# Design review: a minibinder for a STAS-like domain

The target is a STAS-like domain-containing protein from Eubacteriales.

Target sequence: MNRVTLKFNNTLTNLAGAEFGKEIYEEQVKGKLDLNKKFEIQFPDQVKIVASSFVNSFFADIVREIGLKGLEDRLVIISNNSKLHDSIIKKLQ

Starting binder: MSSEIKDNLSESEVEDYLDDIEEILEEADEFNEDGLTALLEDILKKAKRIQAIAKKNGFSYGIQERVQKIINKIEKKLS

A model of the two together, with the target as the first chain:
């Protein structure tokens, strides 16, 4: 399975901050996904909103490796918030 | 102490965090009453953490005024 499930303090309903985004990518995602295929990133149910600084830093190395189009074509967000995927893509523009 | 917000933020990093908080507040209006309360309480916690950092490091009055206005807005929505 080509998926990572992100883990946070169970009280975090929103994610903010460029340094936090980079830290979570490096600690929980880097080296764990095959970026040549569809890949899945699951956010915990309590996470409702992910702010632009987090999004851009979290995805920076993935966009550098496969481009924004590659990310848009391959990324699947698993979340109870049905708008989270489109929100993330919009913030990467 | 959360790993999300580091103790040693610079003044520009605080401004970036406040931009994120305002972004989250605008998006929060799309949630129902139960979801909105939990989001606002979490955002308020972040804003107060940022305020404490700005006060401790003596950041500009502009930043301290901005963070206080954000806190007031959140508290009004929660009342």
């Amino acid at each position: 399975m080509n998926r990572v499930t992100l883990k946070f303090n169970n009280t975090l309903t929103n994610l903010a901050g460029a340094e936090f985004g980079k830290e979570i990518y490096e600690e929980q995602v880097k080296g764990k996904l095959d970026l040549n295929k569809k890949f899945e990133i699951q956010f915990p149910d309590q996470v409702k909103i992910v702010a632009s600084s987090f999004v851009n830093s979290f995805f920076a190395d993935i966009v550098r490796e496969i481009g924004l189009k590659g990310l848009e074509d391959r990324l699947v967000i698993i979340s109870n918030n049905s708008k989270l995927h489109d929100s993330i893509i919009k913030k990467l523009q | 102490m959360s790993s999300e917000i580091k103790d040693n933020l610079s003044e520009s990093e605080v401004e970036d965090y406040l931009d994120d908080i305002e972004e989250i507040l605008e998006e929060a209006d799309e949630f129902n009453e139960d979801g909105l309360t939990a989001l606002l309480e979490d955002i308020l916690k972040k804003a107060k953490r940022i305020q404490a950092i700005a006060k401790k490091n003596g950041f500009s009055y502009g930043i301290q005024e901005r963070v206080q206005k954000i806190i007031n807005k959140i508290e009004k929505k929660l009342s």

All structures and binding effects here come from computation, and none has been measured.

## The binder's N-terminal loop and first helix

Trial 1 makes M1S, E13D and A28I in the starting binder. M1 has no stable contact, E13 sits near the like-charged target E19, and A28 grazes target I49. With these substitutions, predicted binding appears enhanced, and this design becomes the current lead. S1, D13 and I28 only brush target N9, E19 and I49, respectively, while binder D20 gains a hydrogen bond to the backbone of target F54. The shorter D13 may ease repulsion, but no substitution is isolated.

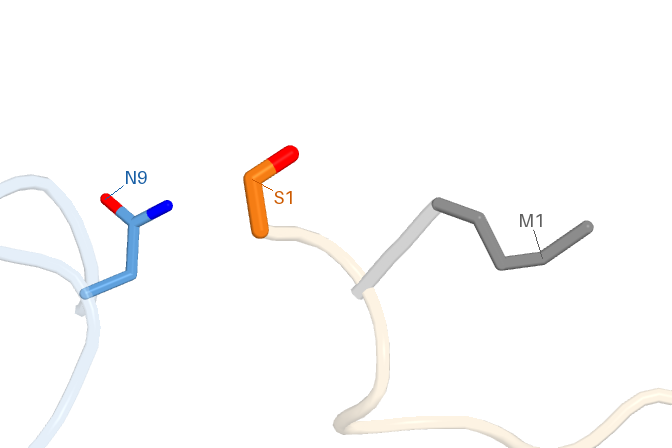
M1S near target N9, with the old binder laid onto the new pose; the old side chain is gray, the new one orange and target residues blue. The close-ups each come from a single predicted structure, whose polar contacts are dashed; only those that persist from model to model count as bonds in the text.

Trial 2 makes L9A and D20N. L9 rests against target E19, while D20 hydrogen-bonds to the target's S53 side chain and G17, S53 and F54 backbone. The variant is predicted to bind far more loosely than the current lead. The binder shifts, A9 loses contact, and N20 keeps only packing against target A16. A carboxylate probably suits these backbone NH groups better than a neutral amide does.

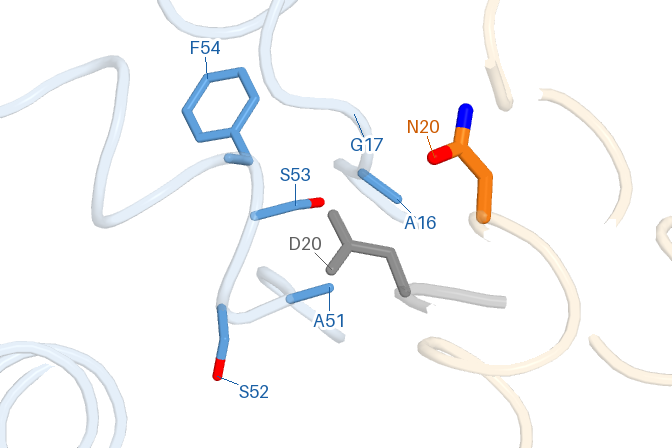
D20N with target A16, G17 and A51 to F54.

## The second helix and the target's loops

Trial 3 makes L25I and L39V. L25 has no lasting target contact, and L39 lies against target T13 and K48. In the prediction, this pair outperforms the current lead and replaces it. I25 stays off the target, and V39 keeps only the K48 contact. The contacts do not explain the gain.

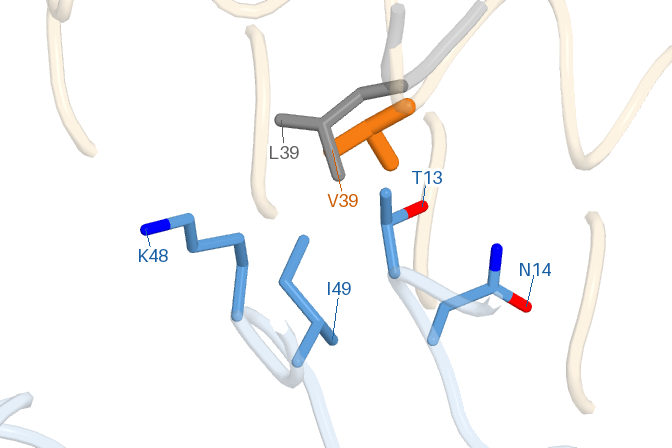
L39V with target T13, N14, K48 and I49.

Trial 4 makes E33Y, V39E and K46H. E33 is off the interface, V39 touches target K48, and K46 hydrogen-bonds to target N14 and rests on target A16. These substitutions are expected to make the binder less potent than the current lead. Y33 makes no contact, E39 adds hydrogen bonds to target T13 and N14, and H46 bonds to the N14 backbone but leaves A16. The new bonds may not repay the cost of taking a charge out of water.

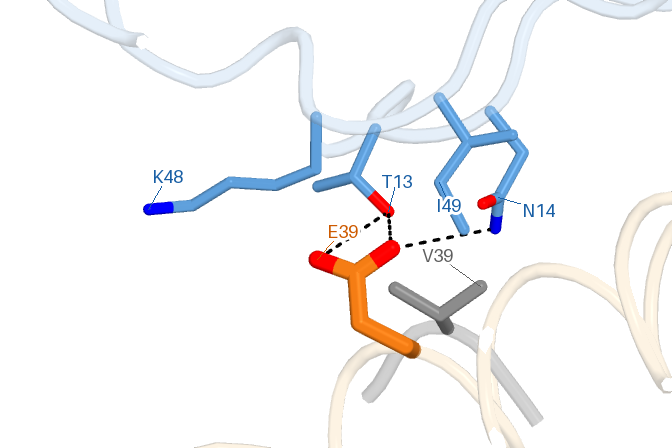
V39E with target T13, N14, K48 and I49.

## The first helix and the loop before it

Trial 5 makes E23D, Y61K and E75L. Binder E23 lies against target A51, hydrogen-bonds to the side chain and backbone of target S52, and forms a salt bridge with target K91. Y61 and E75, on the third helix, have no stable target contact. The modelled interface becomes much weaker. K61 and L75 stay clear, and D23 merely grazes S52, probably because aspartate is too short to reach these partners.

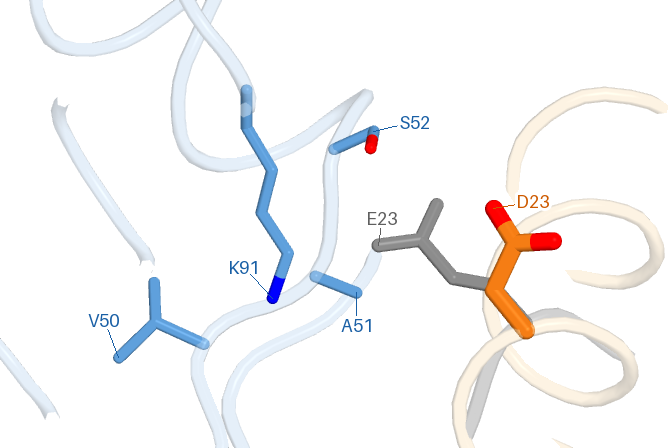
E23D with target V50, A51, S52 and K91.

Trial 6 pairs E4D with E23D. E4 rests on target L12 and F20, and binder E23 holds target S52 and K91. The computed outcome against the current lead is a loss. D4 keeps its packing, while D23 again gives up the hydrogen bonds and salt bridge. The shared substitution is the likely cause in both trials, though the smaller loss here suggests that the accompanying changes matter too.

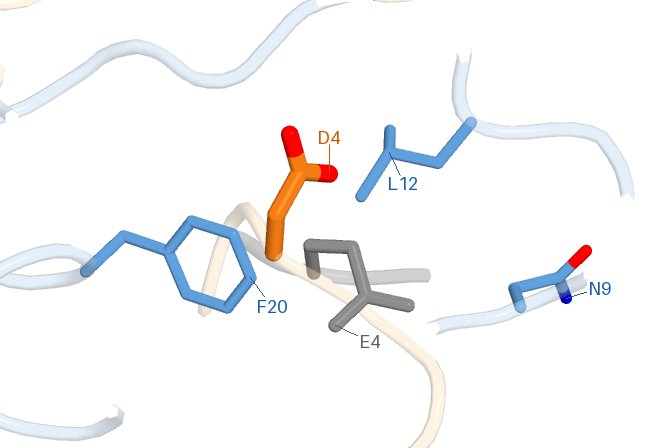
E4D with target N9, L12 and F20.

Trial 7 makes K6E, D16L and E27F. K6 forms salt bridges with target E19 and E23, D16 touches target A18, and E27 lies on target I49 and pairs with target K91. Predicted binding appears diminished. L16 and F27 keep their packing, but the salt bridges go, and E6 puts a negative charge beside target E23. That repulsion plausibly contributes.

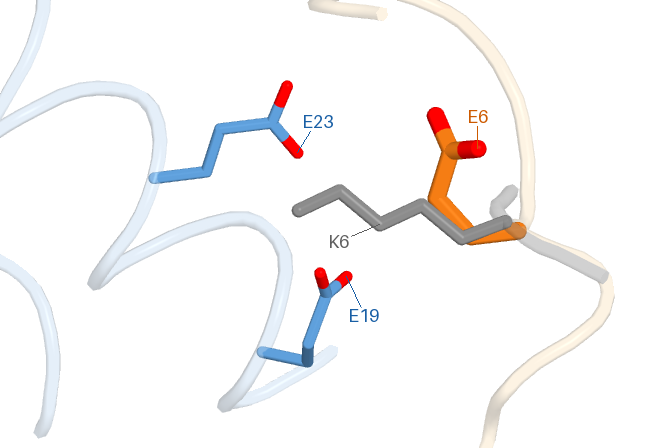
K6E with target E19 and E23.

Trial 8 makes E27W and F31L. E27 contacts target I49 and K91, while F31 just brushes target K83. The variant is predicted to bind more tightly and becomes the current lead. W27 gives up the salt bridge but covers both target K48 and I49, L31 has no stable contact, and binder D20 adds a bond to the target's S52 backbone. The broad indole may suit the nonpolar surface of I49 and the lysine's carbon chain, though F31L could share the credit.

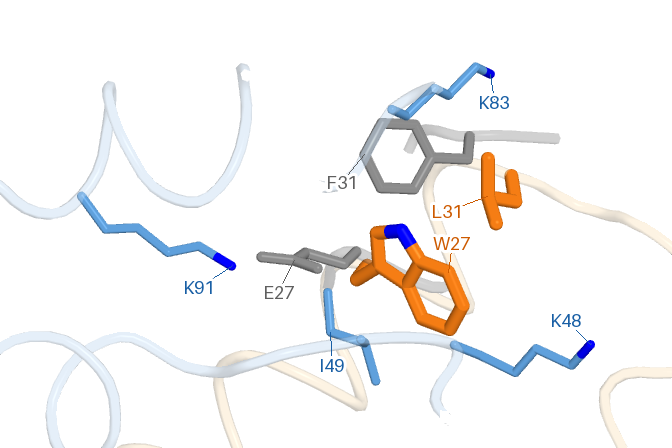
E27W and F31L with target K48, I49, K83 and K91.

## The contacts around target T13 to F20

Trial 9 makes S2H, D42H and I43Q. S2 has no lasting contact, D42 hydrogen-bonds to the side chain and backbone of target T13, and I43 grazes target N14. By prediction, this set falls far short of the current lead. No reliable bound arrangement emerges, so new contacts cannot be read. Histidine may be unable to reproduce the bonds of the compact D42 carboxylate.

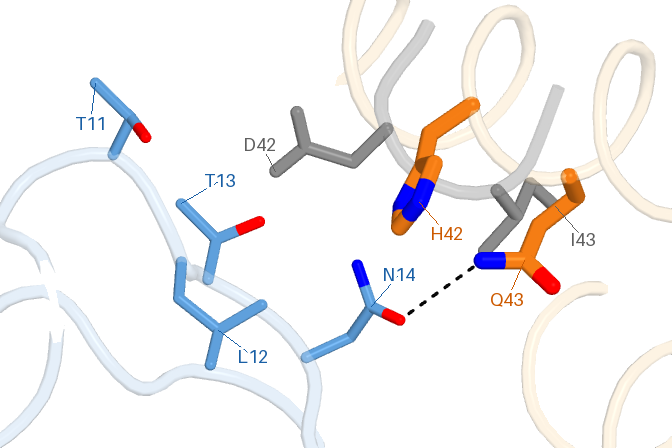
D42H and I43Q with target T11 to N14.

Trial 10 makes S3L and Y17R. S3 is free of the target, while Y17 lies over target A16 and G17 and hydrogen-bonds to target E19. The binder is expected to be much less potent. It shifts, with L3 touching A16 and R17 forming a salt bridge to E19. That bridge seems a poor exchange for a flat ring against small target residues.

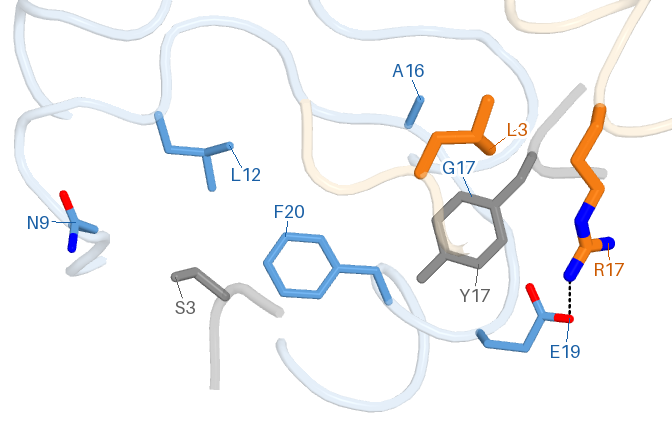
Y17R and S3L with target N9, L12, A16, G17, E19 and F20.

Trial 11 makes D16E, Y17F and E23A. D16 touches target A18, Y17 bonds to target E19, and binder E23 holds target S52 and K91. The predicted interface becomes far weaker, and the binder's placement is uncertain. Phenylalanine lacks the hydroxyl and alanine the carboxylate, so lost polar bonds are a plausible cause.

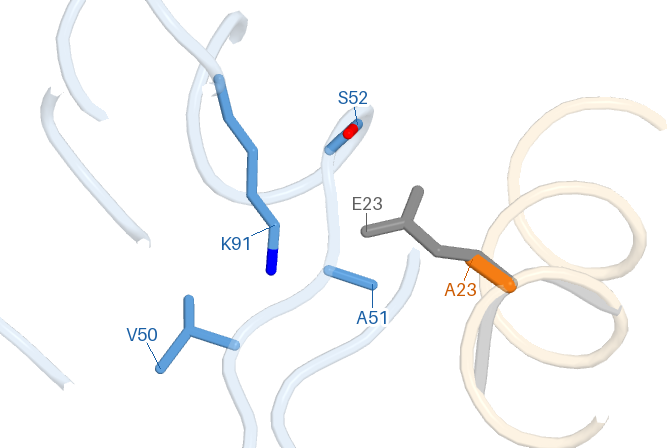
E23A with target V50, A51, S52 and K91, the variant laid onto the earlier design's pose.

Trial 12 makes D16A and Y17R. D16 rests on target A18, and Y17 covers target A16 and G17. The computed outcome is a large loss. The binder moves, A16 of the binder has no stable contact, and R17 only brushes target E19. Both arginine variants lose the ring's packing, which suggests that a complementary charge cannot replace it.

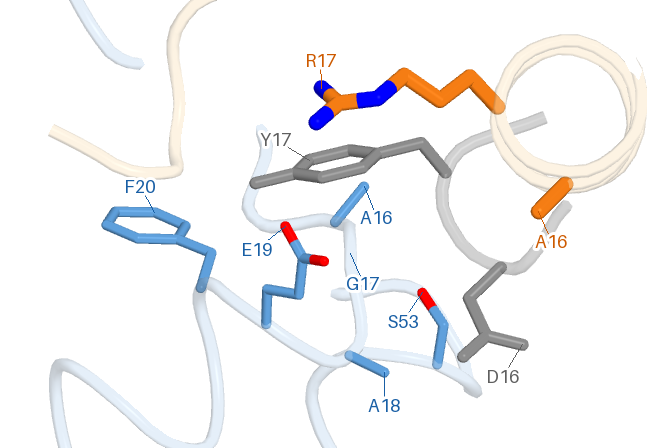
Y17R and D16A with target A16 to F20 and S53.

## The S52 helix and its neighbors on the target

Trial 13 makes S3D and E23M. S3 has no stable contact, and binder E23 bonds to target S52 and K91. Predicted binding appears greatly diminished, with no dependable docking position. Methionine has the reach but no charge and little capacity for hydrogen bonding, so length alone is probably insufficient.

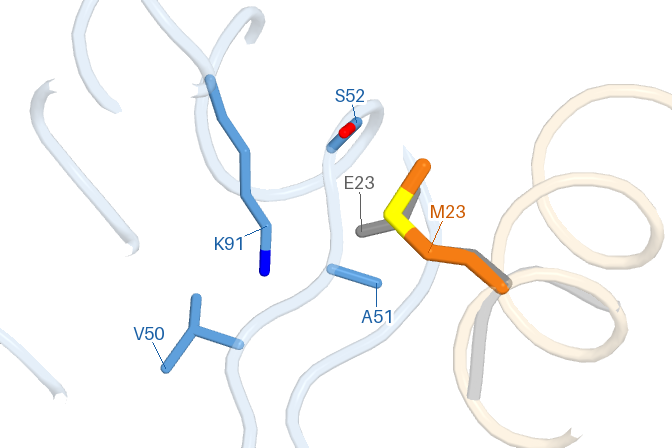
E23M with target V50, A51, S52 and K91, the variant laid onto the earlier design's pose.

Trial 14 makes D13N, D20H and K46F. D13 grazes target E19, D20 bonds to the target backbone at G17 and S52 to F54, and K46 bonds to target N14. The variant is predicted to be far looser than the current lead, and its placement is unresolved. Histidine probably fits poorly where D20 caps the start of a target helix, and phenylalanine cannot keep the N14 bond.

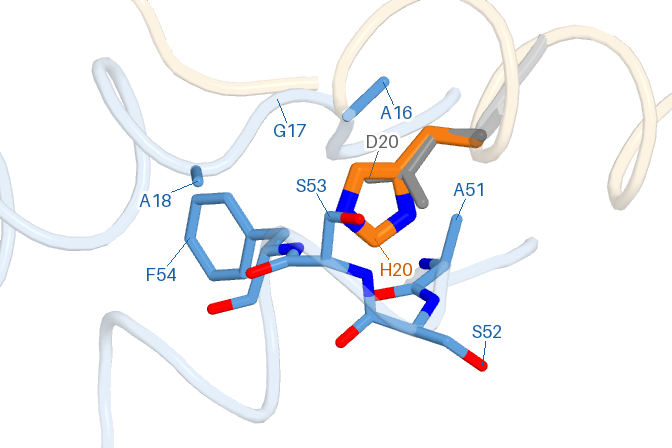
D20H with target A16 to A18 and A51 to F54, the variant laid onto the earlier design's pose.

Trial 15 makes D16A, D20P and E23Q. D16 touches target A18, while binder D20 and E23 bond around target S52. The set underperforms the current lead by a wide predicted margin, without a trustworthy bound structure. Both central carboxylates are gone, and proline may also distort the binder's helix.

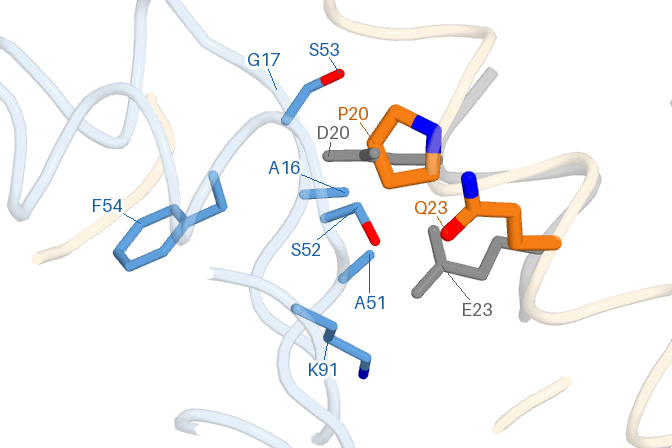
D20P and E23Q with target A16, G17, A51 to F54 and K91, the variant laid onto the earlier design's pose.

Trial 16 makes Y17D and D42G. Y17 contacts target A16, G17 and E19, and D42 bonds to target T13. Expected potency drops sharply. The binder shifts, and neither new residue holds a contact. Aspartate lacks the ring and may be repelled by E19, while glycine offers no side chain to T13.

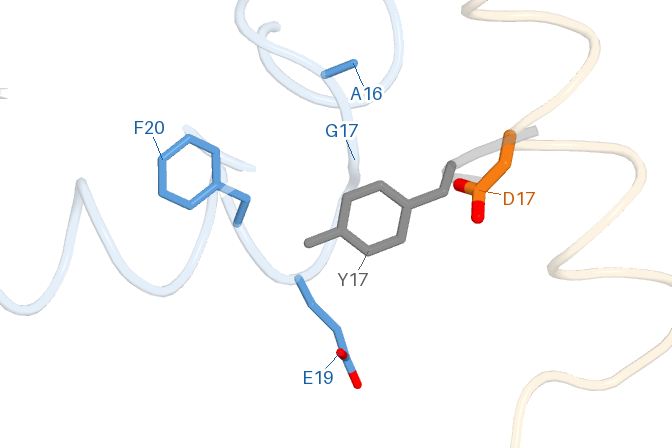
Y17D with target A16, G17, E19 and F20.

Trial 17 makes S3L, K6P and D20N. S3 is off the target, K6 pairs with target E23, and D20 caps the target's S52 helix. The modelled interface becomes much weaker, and the binder finds no convincing position. As in trial 2, the amide may be a poor cap, though proline also removes the K6 salt bridge.

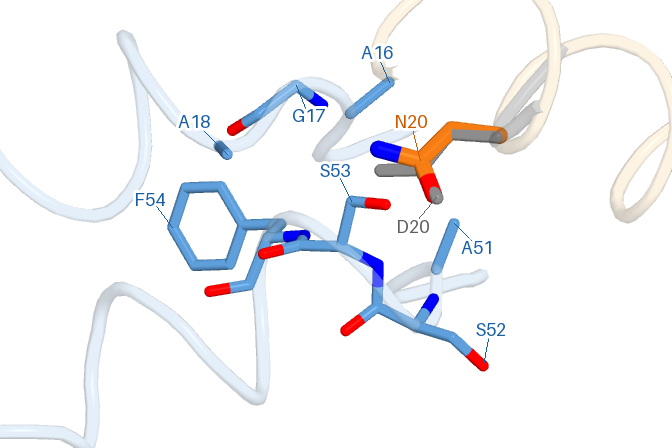
D20N with target A16 to A18 and A51 to F54, the variant laid onto the earlier design's pose.

Trial 18 makes E23T and A38V. Binder E23 holds target S52 and K91, and A38 grazes target T13. The predicted outcome is a heavy loss. V38 still only grazes T13, and T23 just brushes S52. Threonine, short and uncharged, seems unable to stand in for glutamate.

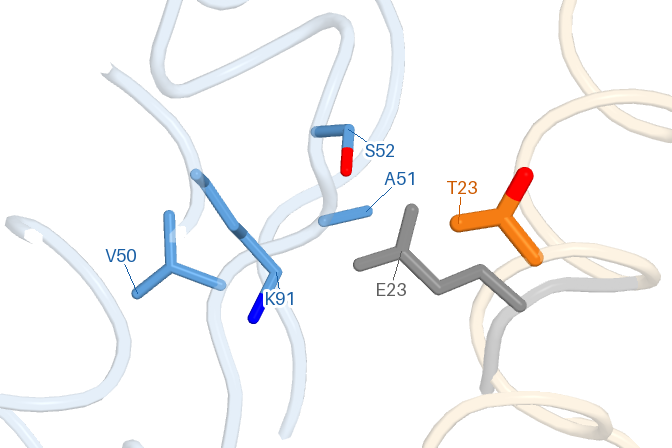
E23T with target V50, A51, S52 and K91.

Trial 19 makes K6R and V39A. K6 lies against target E19 and pairs with target E23, while V39 lightly touches target T13, N14 and K48. Computed binding appears much diminished. R6 pairs with E19 instead, and the A39 backbone bonds to N14. Binder D42 trades the T13 backbone for N14, W27 leaves K48, and D20 loses its bond to the S52 backbone. These rearrangements may add up, but neither substitution can be singled out.

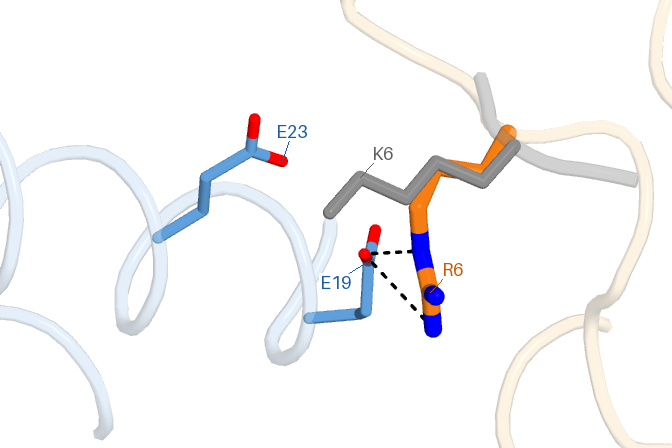
K6R with target E19 and E23.

## The whole interface

The best design comes from trial 8 and carries M1S, E13D, L25I, E27W, A28I, F31L and L39V. It is predicted to bind far better than the starting binder, with a confidently modelled interface.

Final binder: SSSEIKDNLSESDVEDYLDDIEEIIEWIDELNEDGLTAVLEDILKKAKRIQAIAKKNGFSYGIQERVQKIINKIEKKLS

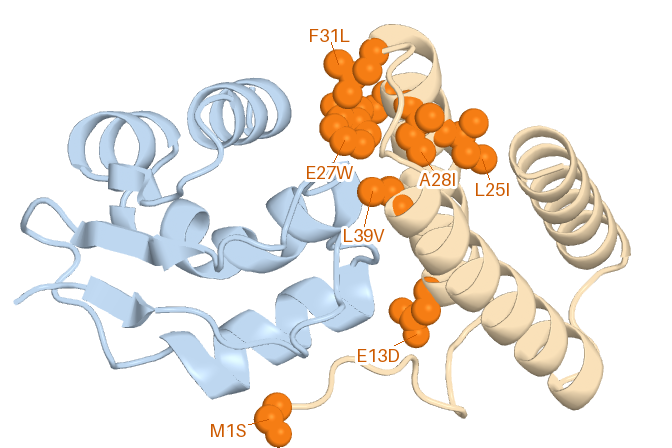
The final complex, with the target pale blue, the binder pale orange and side chains that differ from the start as orange spheres.

## What this target wants from a binder

The predictions favor two carboxylates on the binder's first helix: aspartate at 20 for the target backbone at G17 and S52 to F54, and glutamate at 23 to reach target S52 and K91. Every variant that replaces either is predicted to bind worse, although each carries other substitutions too.

Around this pair, they favor tyrosine at binder position 17 over target A16 and G17, and tryptophan at 27 against target K48 and I49. Binder I24, never varied, adds nonpolar packing against target N14, I49 and A51. At the edges, the favored design keeps K6 facing the acidic target E19 and E23, D42 and K46 bonding to target T13 and N14, and a modest nonpolar valine at 39.

The predictions argue against shortening or neutralizing the central carboxylates, replacing the ring at 17 with a charged side chain, or placing an acid at 6. A new hydrogen bond or salt bridge is not enough to expect tighter binding, especially when established contacts are lost along the way.